# Reshaping an antibody Fv against human PPT2

The surface covered by this antibody Fv was a patch of helices and connecting loops on human lysosomal thioesterase PPT2, where hydrophobic side chains lay among polar and charged ones. None of these binders was made or assayed, so every structure and binding effect is a prediction.

Target sequence: SYKPVIVVHGLFDSSYSFRHLLEYINETHPGTVVTVLDLFDGRESLRPLWEQVQGFREAVVPIMAKAPQGVHLICYSQGGLVCRALLSVMDDHNVDSFISLSSPQMGQYGDTDYLKWLFPTSMRSNLYRICYSPWGQEFSICNYWHDPHHDDLYLNASSFLALINGERDHPNATVWRKNFLRVGHLVLIGGPDDGVITPWQSSFFGFYDANETVLEMEEQLVYLRDSFGLKTLLARGAIVRCPMAGISHTAWHSNRTLYETCIEPWLS

Starting Fv: VH: QVQLVQSGAEVKKPGSSVKVSCKASGGTFSSYAISWVRQAPGQGLEYLGWIIPIFGTANYNEKFKGRVTITADKSTSTAYMELSSLRSEDTAVYYCARVDYDEFGSYGMDVWGQGTMVTVSS VL: DVVMTQSPLSLPVTLGQPASISCRSSQSLVYSDGNTYLNWFQQRPGQSPRRLIYKVSDRDSGVPDRFSGSGSGTDFTLKISRVEAEDVGVYYCMQGTHWPYTFGQGTKLEIK

Predicted structure:
């Protein structure tokens, strides 16, 4: 039989969004127990990411306990950051495949179609004023906002991303790295036509330098310093990169070809 | 043409709280920041904090952190400022103001409410 | 916090004569984006403040052209070329570069 699958949703999202993904899993892996976590739905997805990590941790513990052979995580968009932090803070997780479905793993810097819903005008060059304050860090979006033109503010103010990336000192960083490295596979999914994740290469741990030139994962300081284990995972052959063009941000969990190519092979 | 209309004057005892409202009309509410500024009698202006209603989270001047709460209700286009543990030195006119900004920065407060006098007396 | 210092604090002026108000900041108000977020407000007796000038020299809609702003870095000036009776009130500079945003003490303009 197949390992259980736990699904974690993104910003302004809910468990209903994954109905097609559930259908695909049932067709290819019949009998698989799939749990789509129904926490921090809709507006509640704006709550601080550390609060979300704690809530999701409480929900996954019993599921993992019932499956000593391991589980898989499928984590979409903002949910991919929640899941990465979860894997860092849980010394007792048994995750085999961590599938990151178009998640802003190195941060977000864009006035994308998704964010225009929140703001009537372009905000990317000014959002740092809101986000890099103690009160701005009370918003999940601000927890991973990464303005490449204000990197000093990011490093000083980020209460989440700079910490889980090991870009700012934290007493738990060594333990977090150890815990994250217990994952069997890290499957990175995203693509150039996403329209929301900016740069789309953030889903593969790429990001802008100060000139808005995208540096790949292997060019990032957090990779080179192996701050949270990316270099170690790559050396083990545990990182799978699965880019796919032609998929918009809201379609990743409802595209059959994407599922068959990038997700299905990792649901053992 | 945005207008900000504030609630009426209040007389309060020391140690109590006050909640001042600021209703926006004639424009978009949720996408602008709403600031709160006060002015003691015969004194200058002092910034309390601000909120972007769509986020529902405020940023506070450290001087007032712990005593001031700023909130917003998008459905009624109304921002609120509540000041607790009132003292006589909190006697002031309290203003709400819309923060004008875009991708190039903050341009200050272009639309102001009429002000709300809060008198704290024993 | 950035300290904003205005001079003079009281400014009696004869109708039709020019007036000049100085504002100095304790830190540069030039932001990383190259803009300088220095604003001027007017508060007429019994009224709410009104924005006159933003970004040092940009006049707000409906503000008469006798009002002008200038300056750079830490030193700024508001000028009124010919003072009129309706100009009576208190004028404040404000910086919007460094949180928390701060105001000058105010300059009371009066007609002699």
């Amino acid at each position: 039989s197949y390992k259980p699958v736990i699904v974690v949703h993104g910003l302004f999202d809910s468990s209903y969004s994954f109905r097609h993904l559930l259908e695909y899993i049932n067709e290819t892996h019949p009998g698989t127990v799939v749990t789509v976590l129904d926490l921090f739905d809709g507006r509640e997805s704006l709550r601080p990411l550390w609060e979300q990590v704690q809530g999701f941790r409480e929900a996954v513990v019993p599921i993992m306990a019932k499956a000593p052979q391991g589980v898989h995580l499928i984590c979409y968009s903002q949910g991919g950051l929640v899941c990465r932090a979860l894997l860092s803070v849980m010394d007792d997780h048994n995750v085999d495949s961590f599938i990151s479905l178009s998640s802003p793993q190195m941060g977000q810097y864009g006035d994308t179609d998704y964010l225009k819903w929140l703001f009537p005008t372009s905000m990317r060059s000014n959002l740092y004023r809101i986000c890099y304050s103690p009160w701005g860090q009370e918003f999940s979006i601000c927890n991973y906002w990464h303005d490449p033109h204000h990197d000093d503010l990011y490093l000083n103010a980020s209460s989440f991303l700079a910490l889980i990336n090991g870009e700012r000192d934290h007493p738990n960083a060594t333990v977090w790295r150890k815990n994250f490295l217990r994952v069997g596979h890290l499957v990175l999914i995203g693509g150039p036509d996403d329209g929301v994740i900016t740069p789309w290469q953030s889903s593969f741990f790429g990001f802008y330098d100060a000139n808005e030139t995208v540096l790949e994962m292997e060019e990032q300081l957090v990779y080179l310093r192996d701050s949270f284990g990316l270099k170690t995972l790559l050396a083990r052959g545990a990182i799978v990169r699965c880019p796919m063009a032609g998929i918009s941000h809201t379609a990743w969990h409802s595209n059959r070809t994407l599922y068959e190519t990038c997700i299905e092979p990792w649901l053992s | 043409q945005v207008q900000l209309v504030q609630s009426g004057a209040e007389v309060k005892k020391p140690g109590s709280s006050v909640k001042v409202s600021c209703k926006a009309s004639g424009g978009t509410f949720s996408s602008y920041a709403i600031s709160w500024v006060r002015q003691a009698p015969g004194q200058g202006l002092e910034y309390l904090g601000w909120i972007i209603p769509i986020f529902g989270t405020a940023n506070y001047n450290e001087k007032f952190k712990g005593r001031v709460t700023i909130t917003a209700d998008k459905s009624t286009s109304t921002a609120y400022m509540e000041l607790s543990s009132l003292r006589s030195e909190d006697t002031a006119v309290y203003y709400c103001a819309r923060v004008d900004y875009d991708e190039f920065g903050s341009y200050g407060m272009d639309v102001w409410g009429q002000g709300t006098m809060v008198t704290v007396s024993s | 916090d950035v300290v904003m210092t205005q001079s003079p604090l009281s400014l009696p002026v004869t109708l039709g004569q020019p007036a000049s108000i100085s504002c100095r900041s304790s830190q540069s108000l030039v932001y990383s984006d190259g803009n300088t977020y220095l604003n001027w407000f007017q508060q007429r007796p019994g009224q709410s403040p009104r924005r006159l000038i933003y970004k040092v020299s940009d006049r707000d809609s409906g503000v008469p052209d006798r009002f002008s702003g200038s300056g750079s870095g830490t030193d700024f000036t508001l000028k009124i070329s010919r003072v009129e009776a309706e100009d009576v009130g208190v004028y404040y500079c404000m910086q919007g570069t460094h949180w928390p945003y701060t105001f000058g003490q105010g300059t009371k303009l009066e007609i002699k």

Numbering runs sequentially along each chain, not by an antibody scheme. Binder residues are marked heavy or light, and all others belong to PPT2. Each mutant was built on, and compared with, the best design so far, called the incumbent.

## Heavy Ser35His and Trp50Tyr

Modeling suggested that these replacements, in CDR-H1 and CDR-H2, tightened binding relative to the starting Fv, which had no reliable placement on PPT2. Heavy Tyr50 lay against Trp135 and Phe139 and hydrogen-bonded to the Trp135 backbone, while heavy His35 only grazed Trp135. Tyrosine's pairing of ring and hydroxyl probably suited this spot, although the replacements were not separated. This mutant became the incumbent.

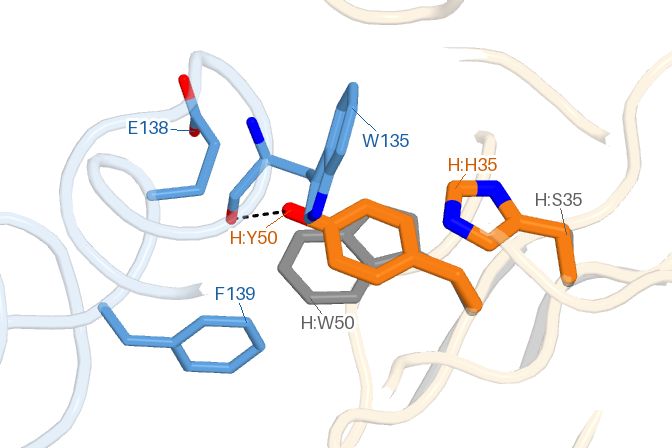
Heavy Trp50Tyr and Ser35His near Trp135, Glu138 and Phe139, with the old binder overlaid on the new pose, old side chains gray, new ones orange and target residues blue. The close-ups each come from a single predicted structure, whose polar contacts are dashed; some don't hold up in repeat predictions, and the text doesn't count them.

## Heavy Ser30Trp and Thr57Met

With this pair, predicted binding deteriorated. Heavy Ser30 in CDR-H1 had brushed Met123 and Ile130, and heavy Thr57 in CDR-H2 had rested on Leu46 and Phe139. The mutant could not be placed reliably, perhaps because one or both larger side chains did not fit. The incumbent stayed.

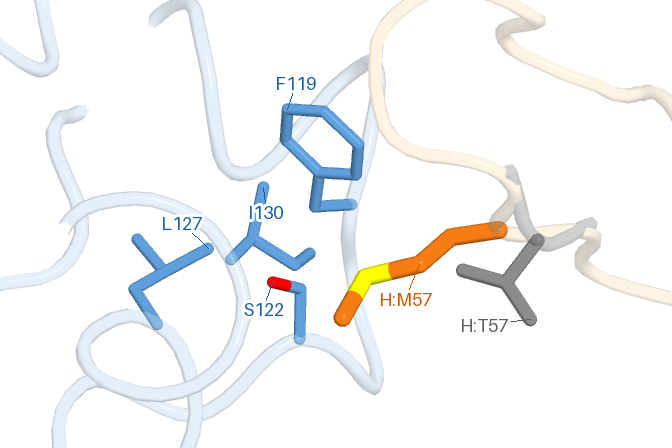
Heavy Thr57Met with Phe119, Ser122, Leu127 and Ile130, the old binder overlaid on the new pose.

## Heavy His35Ser and Ala58Val

This combination was computed to reduce affinity sharply and was discarded. Heavy His35 had made only glancing contact with Trp135, as had heavy Ala58 in CDR-H2 with Phe139. The mutant lacked a dependable binding geometry, a loss that such faint contacts did not explain.

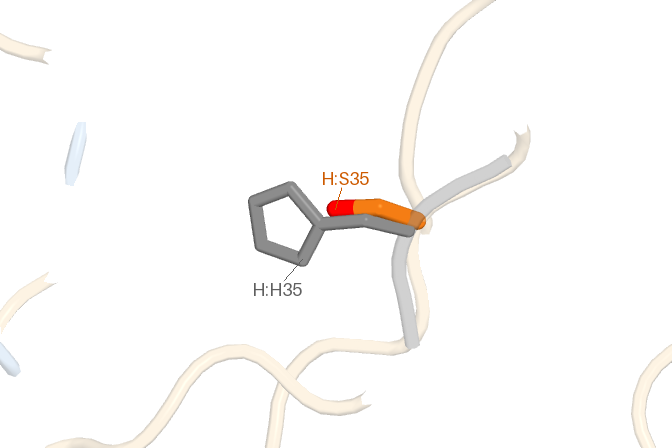
Heavy His35Ser, the old binder overlaid on the new pose, with no target residue near enough to draw.

## Heavy His35Ser and Asn59His

In the prediction, this mutant came out far ahead of the incumbent and replaced it. Heavy Asn59 in CDR-H2 had skimmed Arg47, Glu138 and Phe139; histidine hydrogen-bonded to Glu138 and packed against it and Phe139. Heavy Ser35 made no lasting contact, while light Tyr101 gained a hydrogen bond to the Pro134 backbone. A polar ring plausibly suited the adjoining acid and aromatic, though serine may have contributed indirectly.

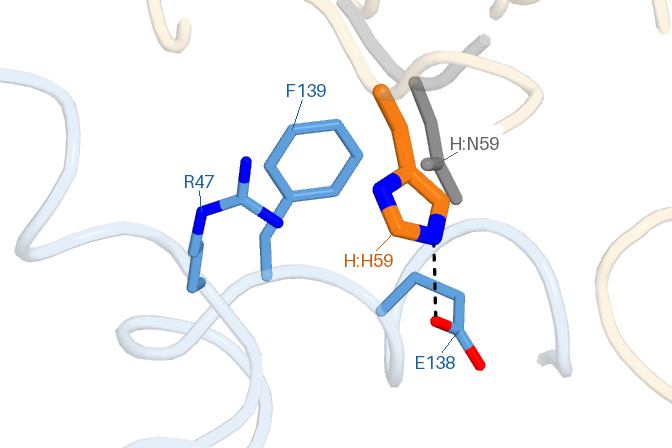
Heavy Asn59His beside Arg47, Glu138 and Phe139.

## Heavy His59Asn and Asp100Gly

The computed verdict on this pair was an improved binder, and both replacements were kept. Heavy Asn59 gave up the Glu138 hydrogen bond but still lay against Phe139. In CDR-H3, heavy Asp100 had held no stable contact, whereas glycine lightly touched Arg129 and Ile130. Heavy Tyr32 and heavy Ala33 gained packing on those two residues, respectively. Removing the aspartate side chain may have let CDR-H1 settle closer, outweighing the lost bond.

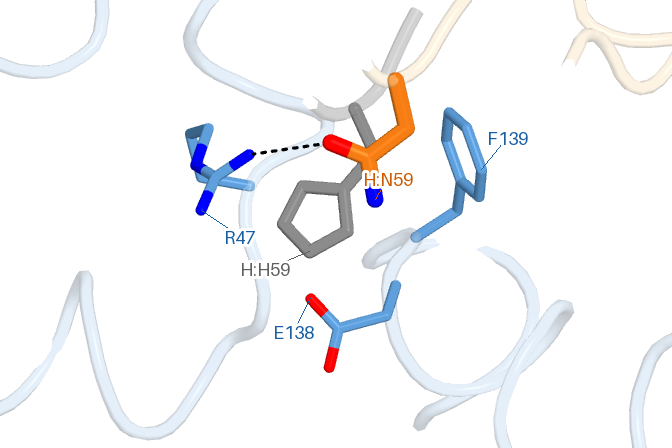
Heavy His59Asn beside Arg47, Glu138 and Phe139.

## Heavy Tyr32Val and Ile52Trp

Under these replacements, predicted affinity fell steeply, and the incumbent stood. Heavy Tyr32 had both hydrogen-bonded to and leaned on Arg129; valine did neither. In CDR-H2, heavy Trp52 kept isoleucine's contacts with Ile130 and Phe139 and added Trp135, but heavy Ala33 lost Ile130 and framework heavy Tyr47 lost its hydrogen bond to Trp135. The missing tyrosine, the bulky indole or both may have unsettled the fit.

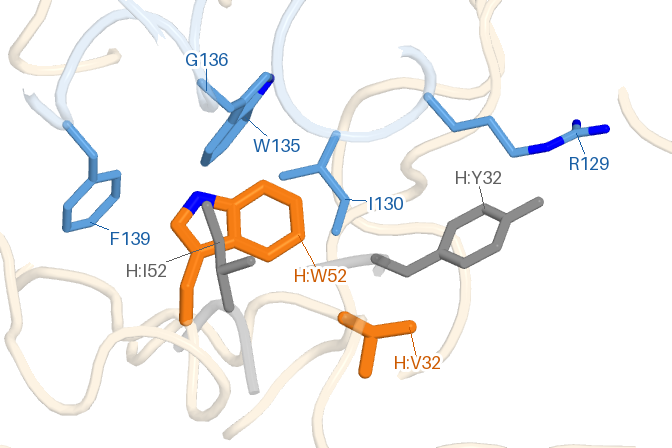
Heavy Ile52Trp and Tyr32Val among Arg129, Ile130, Trp135 and Phe139.

## Heavy Gly100Asp and Gly105Ser

The modeled complex suggested that these CDR-H3 replacements left binding about the same, so neither was kept. Neither position engaged PPT2 steadily before or after. CDR-H1 lost packing on Asn126, Arg129 and Ile130, while heavy Ile54 and heavy Phe55 gained Ile130, a trade that may have balanced out.

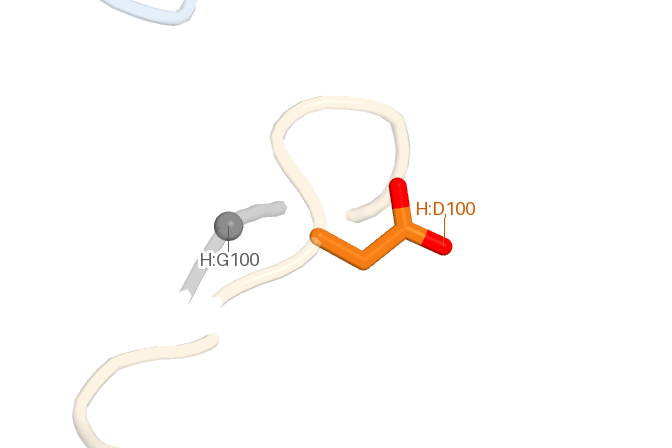
Heavy Gly100Asp, the old binder overlaid on the new pose, with no target residue within drawing range.

## Heavy Gly100Asp and Tyr101Phe

Predicted binding improved slightly with this pair, which was carried forward. Heavy Tyr101 in CDR-H3 had contacted Tyr128, Arg129 and Leu153, with a backbone hydrogen bond to Arg129. Phenylalanine instead nestled among Arg129, Ile130, Ser133 and Trp135, possibly a better home for a ring without a hydroxyl. Heavy Asp100 made no persistent contact, and CDR-H1 again lost packing, while light Ser32 gained a hydrogen bond to the Asn156 backbone.

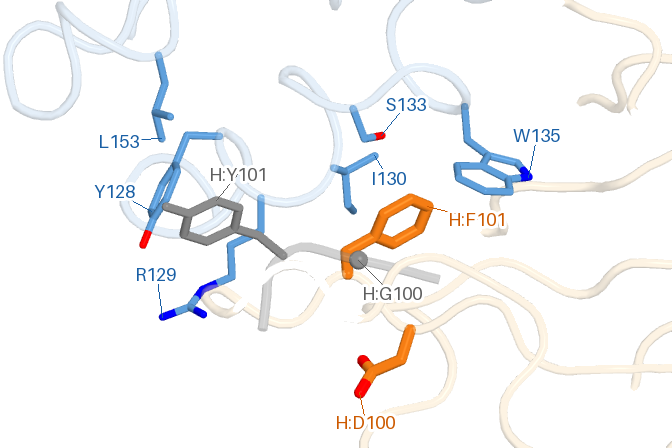
Heavy Tyr101Phe and Gly100Asp with Tyr128, Arg129, Ile130, Ser133, Trp135 and Leu153.

## Heavy Ile54Leu and Phe104Tyr, light Tyr31Trp and Ser32Arg

Together, these replacements were computed to enhance affinity slightly, giving a new incumbent. In CDR-L1, light Tyr31 had rested on Pro134 alone; tryptophan also covered Tyr132, Ser133, Gln137 and Ala157. Light Arg32 lay along Asn156, Ala157 and Ser159, bonding to the backbone of Ala157 rather than Asn156, but approached the like-charged Arg168. Heavy Leu54 in CDR-H2 kept Phe119 and lost Ile130, and heavy position 104 in CDR-H3 remained unengaged. Broader light-chain coverage may have narrowly outweighed the costs.

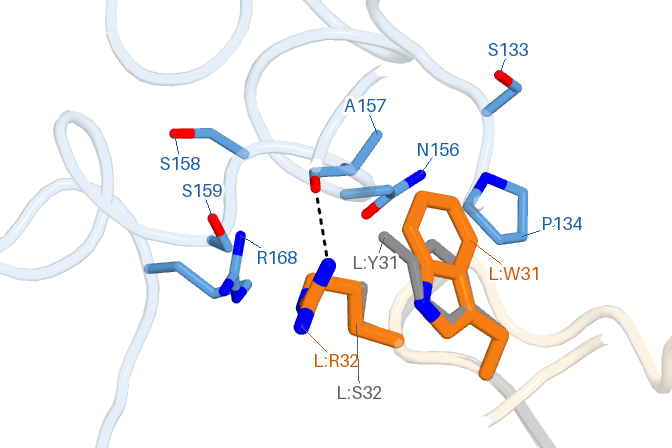
Light Tyr31Trp and Ser32Arg near Ser133, Pro134, Asn156, Ala157, Ser159 and Arg168.

## Heavy Leu54Ile and Ala58Val

This mutant was predicted to fall behind the incumbent and was dropped. Heavy Ile54 added Met123 and Leu127 to the Phe119 contact, and heavy Val58, like alanine, merely brushed Phe139. However, heavy Phe55 left Ile130 and Phe139 for Cys131. Shifting that ring may have cost more than the added packing returned.

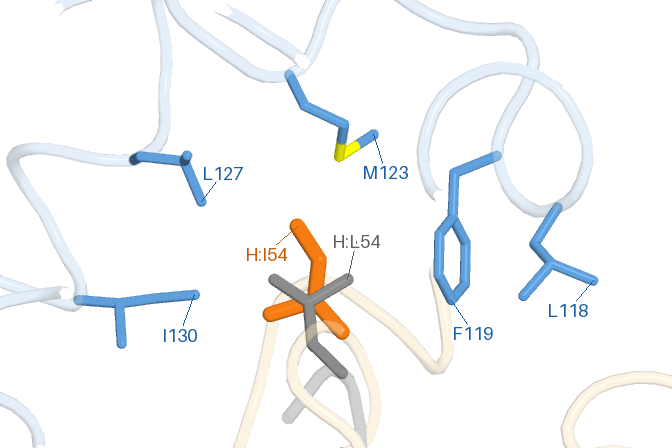
Heavy Leu54Ile near Phe119, Met123, Leu127 and Ile130.

## Heavy Leu54Ile and Phe101Leu

The modeled verdict here was an impaired binder, leaving the incumbent in place. Heavy Ile54 reached Leu115 and Met123 as well as Phe119. Heavy Leu101 held Ile130 and Trp135 but lost Arg129 and Ser133, and light Tyr101 lost its hydrogen bonds to the Pro134 and Trp135 backbones. Although heavy Asp102 gained a salt bridge to Arg129, leucine may have been a poor substitute for a broad, flat ring.

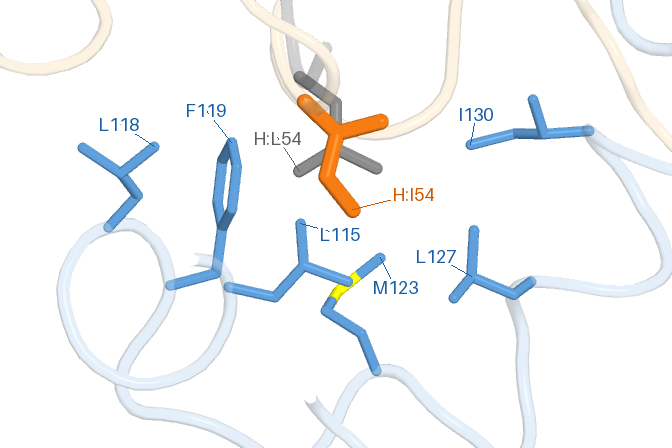
Heavy Leu54Ile near Leu115, Phe119, Met123 and Ile130.

## Heavy Tyr50Trp, Thr57Phe and Tyr107Phe, light Trp31Tyr

Under this set, computed affinity dropped greatly, and nothing was retained. Heavy Tyr50, heavy Tyr107 in CDR-H3 and light Trp31 had gripped the stretch around Pro134 and Trp135, while heavy Thr57 had met Leu46 and Phe139. No trustworthy pose remained, and with so many contacts altered at once, no single replacement could be blamed.

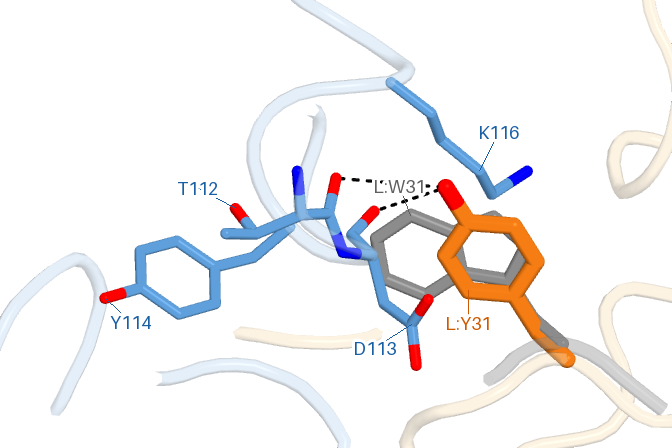
Light Trp31Tyr with Thr112, Asp113, Tyr114 and Lys116, the old binder overlaid on the new pose.

## Heavy Ser31Phe and Leu54Ile

The model suggested essentially unchanged binding for this pair, so the incumbent remained. Heavy Ser31 in CDR-H1 had scarcely reached Ile130; phenylalanine lay against Met123, Asn126 and Ile130. Heavy Ile54 kept Phe119 and added Met123. The contacts did not explain why the extra packing brought no gain.

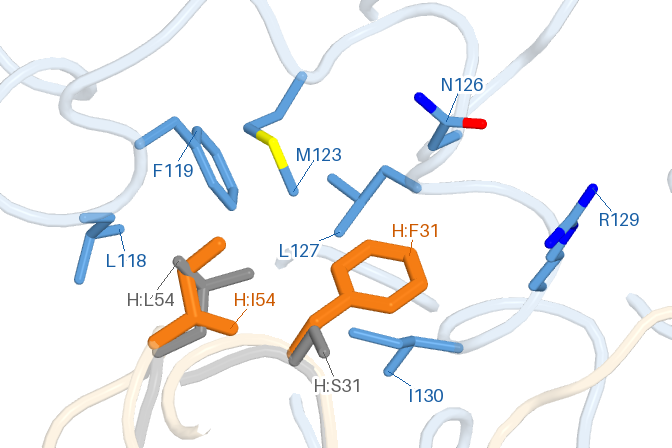
Heavy Leu54Ile and Ser31Phe near Phe119, Met123, Asn126 and Ile130.

## Heavy Ser31Met, light Trp31Met, Arg32Thr and Thr97Trp

This mutant came out roughly level with the incumbent in the prediction and was not adopted. Heavy Met31 gained packing on Arg129 and Ile130, and light Trp97 in CDR-L3 firmed up a marginal Pro134 contact. Light Met31 retained only Pro134 and Ala157. Light Thr32 gave up arginine's contacts but bonded to the Asn156 backbone and met Arg168 without a like charge. Gains and losses apparently canceled.

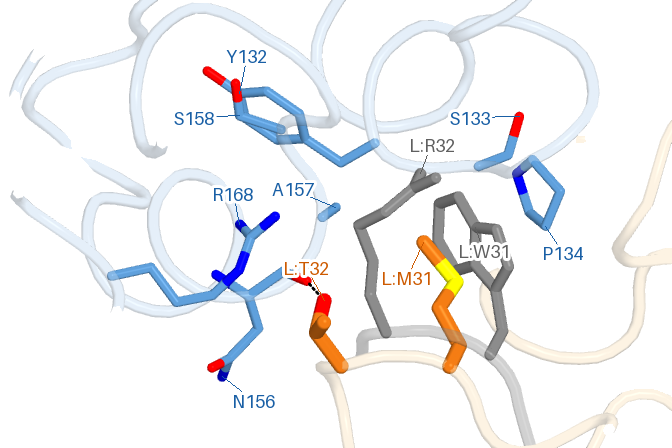
Light Arg32Thr and Trp31Met near Pro134, Asn156, Ala157 and Arg168.

## Heavy Leu54Ile and Thr57Ala, light Lys55Glu and Tyr101Arg

This combination was predicted to enhance affinity slightly and was kept. In CDR-L3, light Arg101 stayed against Trp135 but exchanged tyrosine's hydrogen bonds to the target backbone for a salt bridge with Glu138, which also gained a hydrogen bond from heavy Tyr50. Heavy Ile54 added Met123, heavy Ala57 kept Phe139 but lost Leu46, and light position 55 in CDR-L2 still had no stable contact. Pairing the acid plausibly helped, though no mutant isolated that effect.

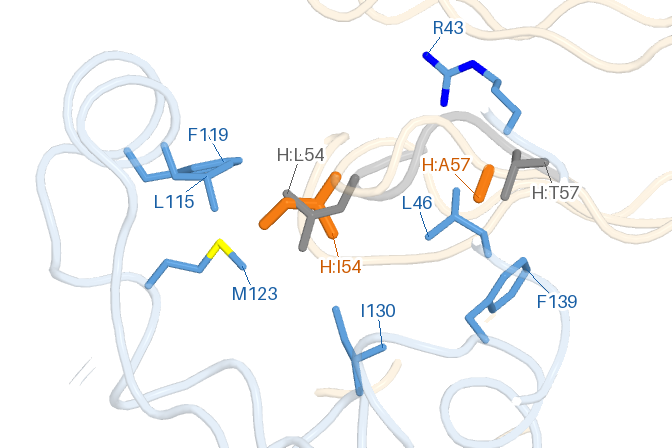
Heavy Leu54Ile and Thr57Ala near Leu46, Phe119, Met123 and Phe139.

## The resulting design and what PPT2 favored

That last mutant was the best overall, with far better predicted binding than the start and a confidently modeled interface. It carried heavy Trp50Tyr, Thr57Ala, Tyr101Phe and Phe104Tyr, plus light Tyr31Trp, Ser32Arg, Lys55Glu and Tyr101Arg.

Final Fv: VH: QVQLVQSGAEVKKPGSSVKVSCKASGGTFSSYAISWVRQAPGQGLEYLGYIIPIFGAANYNEKFKGRVTITADKSTSTAYMELSSLRSEDTAVYYCARVDFDEYGSYGMDVWGQGTMVTVSS VL: DVVMTQSPLSLPVTLGQPASISCRSSQSLVWRDGNTYLNWFQQRPGQSPRRLIYEVSDRDSGVPDRFSGSGSGTDFTLKISRVEAEDVGVYYCMQGTHWPRTFGQGTKLEIK

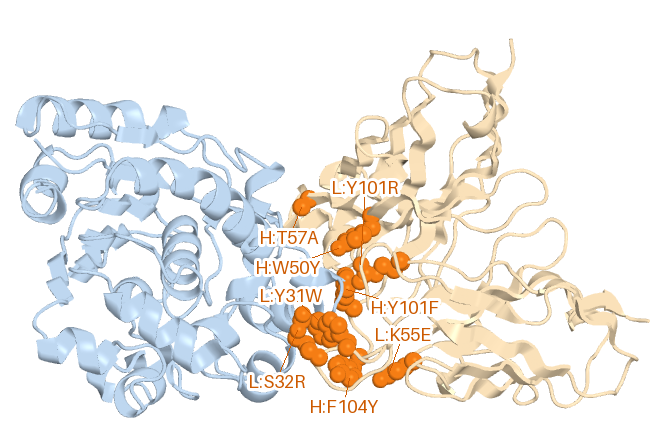
The final complex, with PPT2 pale blue, the binder pale orange and side chains that differ from the start as orange spheres.

The predictions favored aromatic rings around Pro134 and Trp135: heavy Tyr50, whose hydroxyl could also hydrogen-bond, heavy Phe101, heavy Tyr107 and light Trp31. They favored hydrophobic side chains at heavy positions 52, 54 and 55, covering Phe119, Met123, Ile130 and Phe139. Glu138 appeared to welcome a hydrogen-bond donor or a positive partner such as light Arg101.

The modeling disfavored mutants with bulky residues at heavy position 57, valine at heavy 58, leucine at heavy 101, or heavy Trp52 paired with heavy Val32. All came in combinations, so these cautions are inferences. Extra packing at the rim did not reliably raise predicted affinity, and keeping the central rings seated seemed to matter more.